Biochemist: Which surface does this nanobody cover on its target, the phosphate ABC transporter substrate-binding protein from Deefgea?

The target sequence, possibly a single domain: MMKNSLLITLMALCINSANAELWVITNQQSNVSTLTPQQVSDVYLGRLLGNNTPLQPIEINSDELRRRFYFALTGKPLVKIDAYWARLQFAGQQKPPRRLADQTSVIKSISLNQDQIGFIEANSLPSNSGVKVVLKLE

The starting nanobody: QVQLQESGGGLVQAGGSLRLSCAASGTTSSIKHMGWYRQAPGKERELVAGILSPDDTIYADSVKSRFTISRDNAKNTVYLQMNSLKPEDTAVYYCAALLRRDYRTFYWGQGTQVTVSS

Predicted complex (target, then binder):
Amino acid sequence: MMKNSLLITLMALCINSANAELWVITNQQSNVSTLTPQQVSDVYLGRLLGNNTPLQPIEINSDELRRRFYFALTGKPLVKIDAYWARLQFAGQQKPPRRLADQTSVIKSISLNQDQIGFIEANSLPSNSGVKVVLKLE
Amino acid sequence: QVQLQESGGGLVQAGGSLRLSCAASGTTSSIKHMGWYRQAPGKERELVAGILSPDDTIYADSVKSRFTISRDNAKNTVYLQMNSLKPEDTAVYYCAALLRRDYRTFYWGQGTQVTVSS
């Protein structure tokens, strides 16, 4: 009996250690309602969407969140994403997405800029924030 | 708080060789990508070569096959081996680095003059 109780408690602790999912957000007033992972990937790699709608990607200054985001989105490790942007920077072609200090700053910036897109952890999105979710990533 | 110091420039005859060095100091753990640019009088600064983490390189077409970029991570130093030099290679050569924090702003050295006489 006591061994089974300890096993059940350990299993429950393992189940409860999952990270919050990542949500891709835009301005509430944006014409974009939903996006596919491929469309988000194109935007975050500096490409236009097929309808030429300009979205300006922003990032949070967190290697942990950036690693999770780009892996969920592209299957690539962060070092490959950083090398992709470095090549474009050295060639004078394009600058990588701008990074803001924290998730609150990302939400605020997007709430004020109709053309911006960002990502946050789901548990960081307050009610009535002026942004909407266009893709849920895992 | 990264400083880049170039060395190895000088005067050389056409067909000759030079090796430039760029030593990084300060908060060097934040440096992942380094390279060389050059600026001739009256011209815009242009890419010469880059060495990008983890194992990628980039070269301007005008120097491909003649110049080789390399890195010694233990010394935080990047090298540019310049062979078969031409008068058109005459310029101030600048070391450049991108810091991991944002990869949006280059840090620059002071430059080293390379003069190739005909």

Structural biologist: It covers a helical face, roughly D82 to A91, and the loop from K95 to R99. Numbering runs sequentially along each chain, with no antibody scheme. All structures and mutation effects here come from computational prediction rather than measurement.

Biochemist: Call the best design so far the template. What does H33F, in CDR1, do to it?

Structural biologist: That candidate is predicted to bind more weakly. Phenylalanine keeps the histidine's contacts with target A86 and F90 and reaches R87, but binder L52 loses its hold on those same residues. The new ring may be competing with its neighbor. H33 stays.

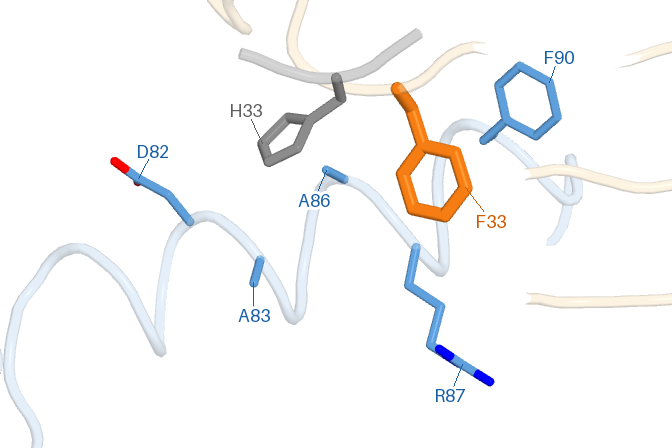
H33F, with the old side chain gray, the new one orange, and target residues including A86, R87 and F90 blue. Only one of the repeated predictions is pictured each time, with dashes for its possible hydrogen bonds; some don't hold up in repeat predictions, and the text doesn't count them.

Biochemist: What about A96F, in CDR3?

Structural biologist: It is a far poorer predicted binder, so we keep the alanine. Binder A96 has no consistent target contact, and the candidate cannot be placed reliably on the target. There may be no room for a ring, but no contacts are available to confirm that.

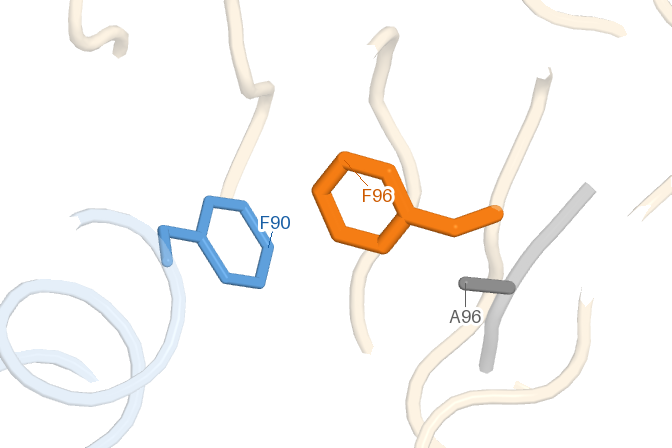
A96F, shown with target F90.

Biochemist: And L98I, also in CDR3?

Structural biologist: This one is predicted to bind more tightly and becomes the template. Both isomers lie against target Q89 and F90. Elsewhere, binder K32 gains a salt bridge to target D82, while binder R100 loses its backbone hydrogen bond to target R99. Isoleucine branches nearer the backbone, which may adjust how the loop sits.

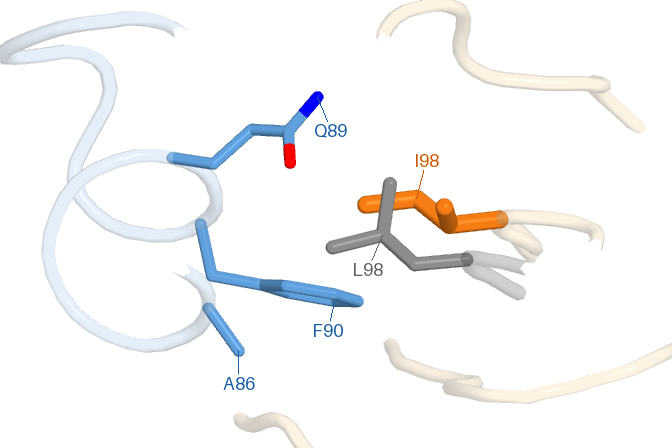
L98I beside target A86, Q89 and F90.

Biochemist: How does I58N, in CDR2, fare?

Structural biologist: It is predicted to bind far more weakly and is dropped. Isoleucine only grazes target R87, yet with asparagine no dependable arrangement of the complex emerges. So light a contact hardly explains the loss, although a polar amide may suit this spot less than a hydrocarbon.

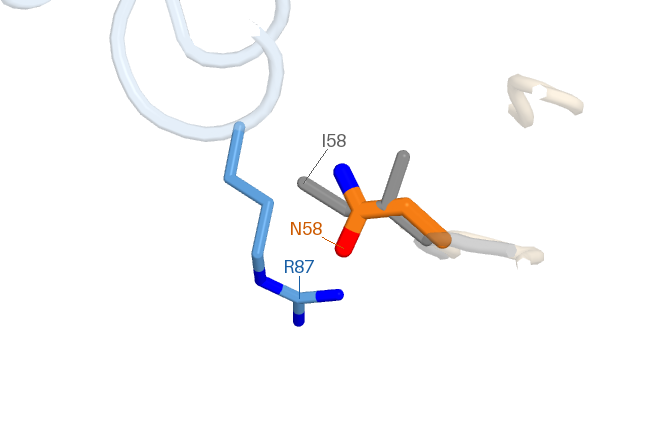
I58N laid onto the earlier design's pose, with target R87.

Biochemist: What happens with T105G, in CDR3?

Structural biologist: It gives a better predicted binder and joins L98I in the template. Threonine just brushes target Q89, whereas glycine hydrogen-bonds to it through the backbone, perhaps because a flexible residue with no side chain can approach more closely. Binder I98 also reaches target A86, though the K32 salt bridge goes and binder H33 leaves target F90.

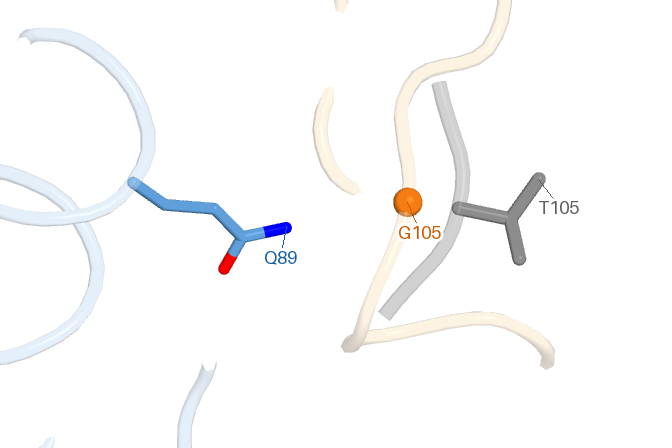
T105G next to target Q89.

Biochemist: And G50Y, in CDR2?

Structural biologist: The candidate is a poorer predicted binder, so G50 remains. Tyrosine reaches target R87 and F90, where glycine has no regular contact. But binder T57 loses its backbone hydrogen bond to R87, binder I58 comes off that arginine, and binder G105 loses its bond to target Q89. The added packing seems to cost more than it brings.

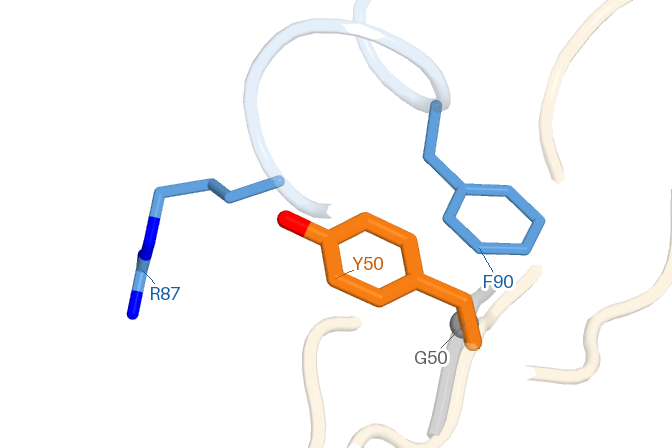
G50Y with target R87 and F90.

Biochemist: What does Y103W do in CDR3?

Structural biologist: It is predicted to bind much more weakly. Binder Y103 rests on target P96 and R99, hydrogen-bonds to the backbone of P97 and R99, and bonds to Q89 through its own backbone. Tryptophan keeps most of this and adds packing on target W85 and P97, but loses the bond to R99. A larger ring apparently cannot make up for that polar fit, and Y103 stays.

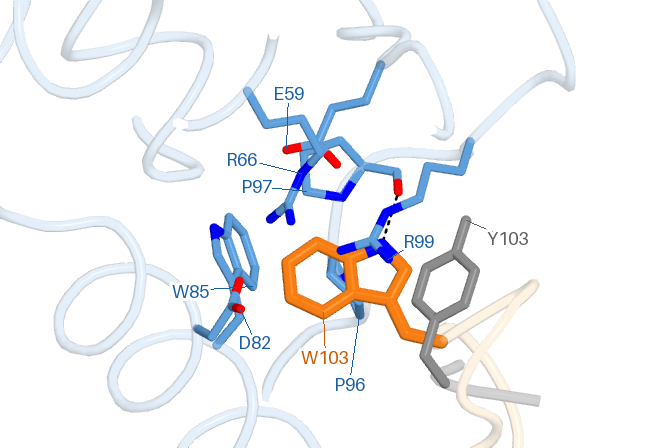
Y103W among target residues including W85, P96, P97 and R99.

Biochemist: And Y103F?

Structural biologist: That is also a much poorer predicted binder, leaving the template unchanged. The ring still lies on target P96 and R99, but the hydrogen bonds to that loop's backbone vanish. Binder G105 also loses its bond to target Q89, while binder H33 regains target F90. Since phenylalanine is tyrosine without the hydroxyl, both replacements suggest that this group anchors CDR3 to the target loop.

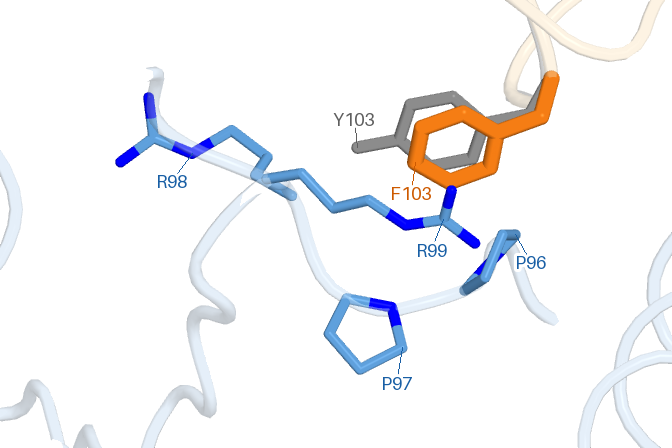
Y103F alongside target P96, P97, R98 and R99.

Biochemist: How about R104N+G105T, in the same CDR?

Structural biologist: The pair is predicted to bind far more weakly, and neither mutation is kept. In the template, binder R104 lies along target K95, P96 and R98 and hydrogen-bonds to the P96 backbone, while binder G105 bonds to target Q89. The candidate's placement is too uncertain to read contacts from, and the loss cannot be assigned to either mutation alone.

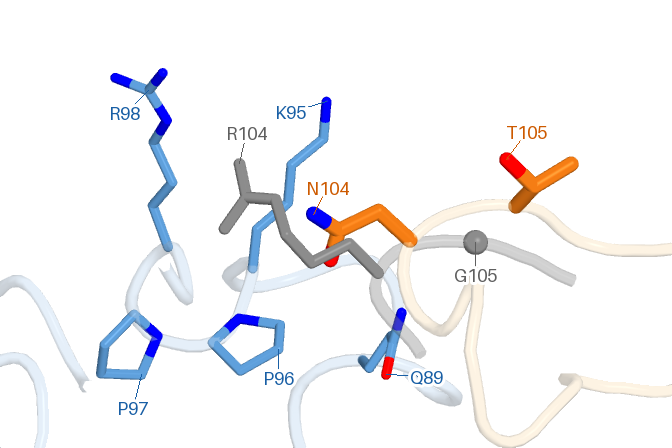
R104N+G105T with target Q89 and K95 through R98.

Biochemist: What comes of H33Y+I58L?

Structural biologist: This candidate is predicted to bind more tightly, and both mutations enter the template. Binder H33 touches only target A86, while tyrosine covers F90 too. At binder position 58, leucine keeps target R87 and trades A91 for F90. The salt bridge from binder K32 to target D82 returns, and binder L52 moves from target A86 to A83. Enclosing the hydrophobic F90 ring more fully may be the benefit, though the credit belongs to the pair.

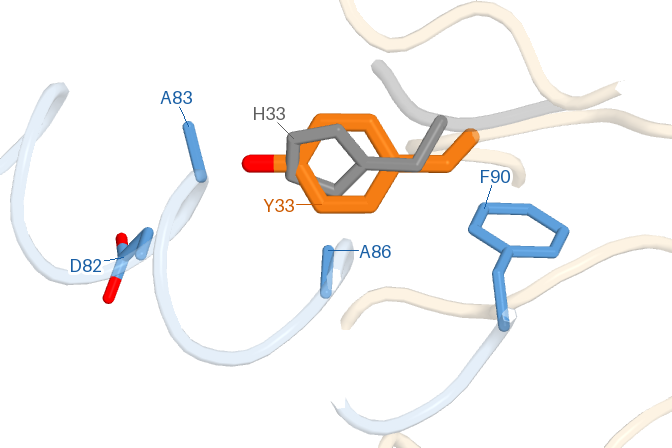
H33Y with target D82, A83, A86 and F90.

Biochemist: And R100P+R104G, in CDR3?

Structural biologist: It is a far poorer predicted binder and is set aside. Binder R100 only skims target R99, whereas proline makes a backbone hydrogen bond there and meets target D82. Glycine, however, gives up all of R104's hold on the target loop. The K32 salt bridge also goes, as does binder L58's contact with target F90. Both candidates lacking R104 fare badly, which suggests it matters, but each carries another mutation.

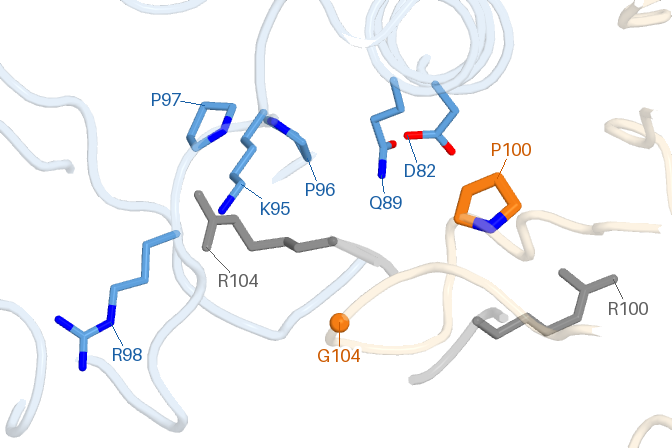
R100P+R104G with target residues including D82, K95, P96 and R98.

Biochemist: What about Y33I+L58V?

Structural biologist: It is predicted to bind much more weakly, so Y33 and L58 stay. Isoleucine keeps target F90 but loses A86, and valine makes only glancing contact with target R87, F90 and A91. The nanobody shifts, bringing its L47 onto target A91 and its A96 onto F90. Meanwhile binder L52 leaves F90, K32 loses its salt bridge, and Y103 loses its bond to target P97. Together, the smaller side chains probably lack the reach to hold the helix as before.

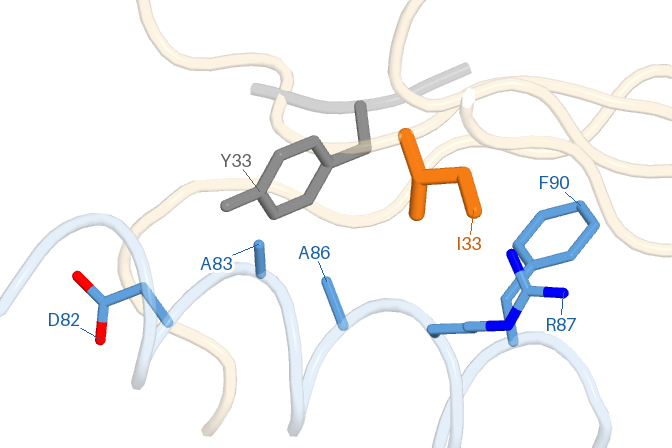
Y33I near target residues including A86, R87 and F90.

Biochemist: What does G50Y do on the current template?

Structural biologist: Here it is predicted to bind about as tightly as the template, which keeps glycine. Tyrosine again adds packing on target R87 and F90, while binder L58 loses both and binder G105 loses its bond to target Q89. This time binder K32 and Y33 gain packing on target D82, and binder L52 on target A86, which may offset the cost. A mutation's effect can depend on its neighbors.

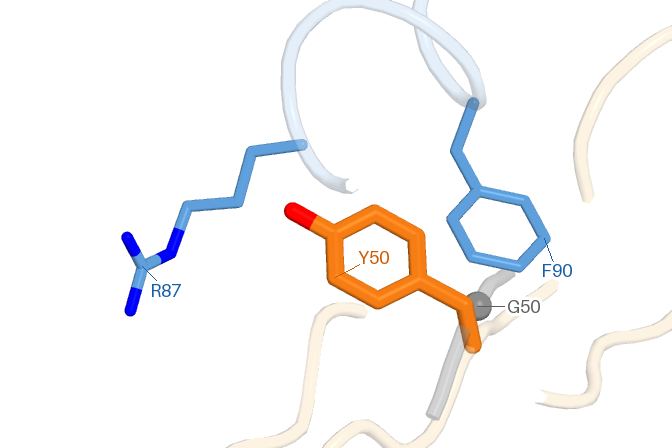
G50Y beside target R87 and F90.

Biochemist: How does I98T fare?

Structural biologist: Threonine makes a much poorer predicted binder and is not adopted. Isoleucine sits against target Q89 and F90, whereas threonine scarcely reaches F90. The nanobody repositions and picks up other helix contacts, but its L52 leaves target F90, and its R104 loses both packing on target K95 and the bond to P96. A smaller, polar side chain seems ill suited beside that aromatic ring.

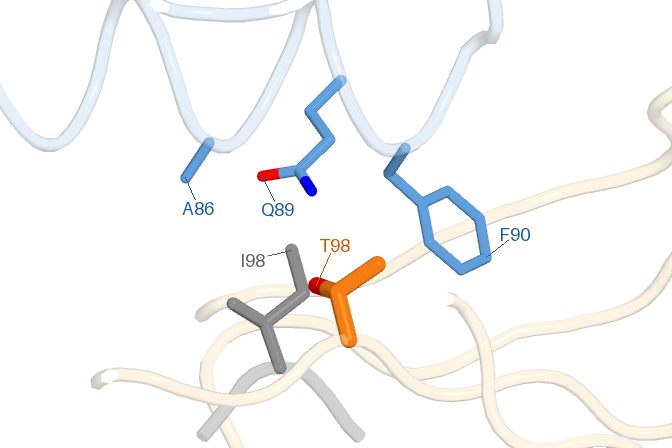
I98T with target A86, Q89 and F90.

Biochemist: And I98L?

Structural biologist: Restoring leucine gives a candidate predicted to bind far more weakly, so I98 stays. Leucine retains target Q89 and F90, and both it and binder L52 gain target A86, but binder G105 loses its backbone bond to Q89. The contacts only partly explain so large a drop. Isoleucine beats leucine in both backgrounds, which suggests that shape matters here as well as hydrophobicity.

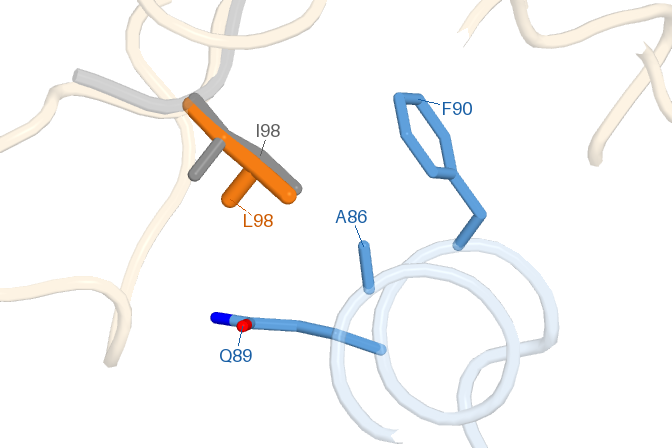
I98L next to target A86, Q89 and F90.

Biochemist: Which design comes out best overall?

Structural biologist: The one carrying H33Y+I58L+L98I+T105G. It is a far better predicted binder than the start, with a confidently modelled interface.

Its sequence: QVQLQESGGGLVQAGGSLRLSCAASGTTSSIKYMGWYRQAPGKERELVAGILSPDDTLYADSVKSRFTISRDNAKNTVYLQMNSLKPEDTAVYYCAAILRRDYRGFYWGQGTQVTVSS

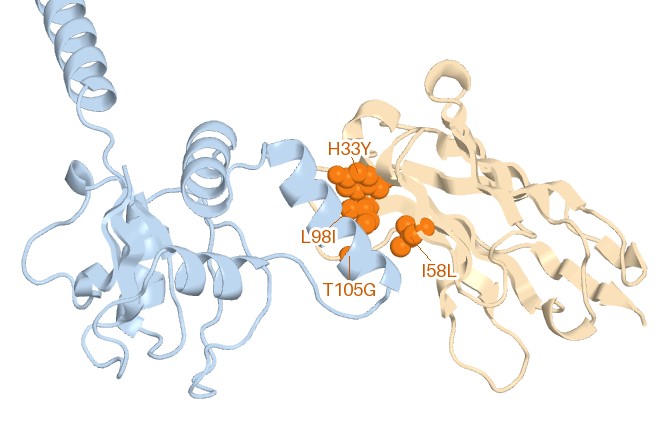
The whole final complex, with the target pale blue, the binder pale orange and side chains that differ from the start as orange spheres.

Biochemist: So what does this target want from a binder?

Structural biologist: On the helix, the predictions favor surrounding target F90 with aromatic and aliphatic side chains: the binder's Y33 paired with L58, and specifically isoleucine at 98. Binder Y37, L47, L52 and F106 complete that enclosure, and binder K32 and D56 form salt bridges with target D82 and R87 respectively, though none of these is varied here.

Along target Q89 and the following loop, they favor hydrogen bonds involving backbone: the binder's Y103 with its hydroxyl, G105 for a close approach, and probably the long arginine at 104.

They disfavor phenylalanine at binder positions 33 and 96, rings without the hydroxyl at 103, small polar residues at 58 or 98, and shrinking 33 and 58 together. Tyrosine at 50 brings no predicted gain, a reminder that new packing can come at the expense of contacts already in place.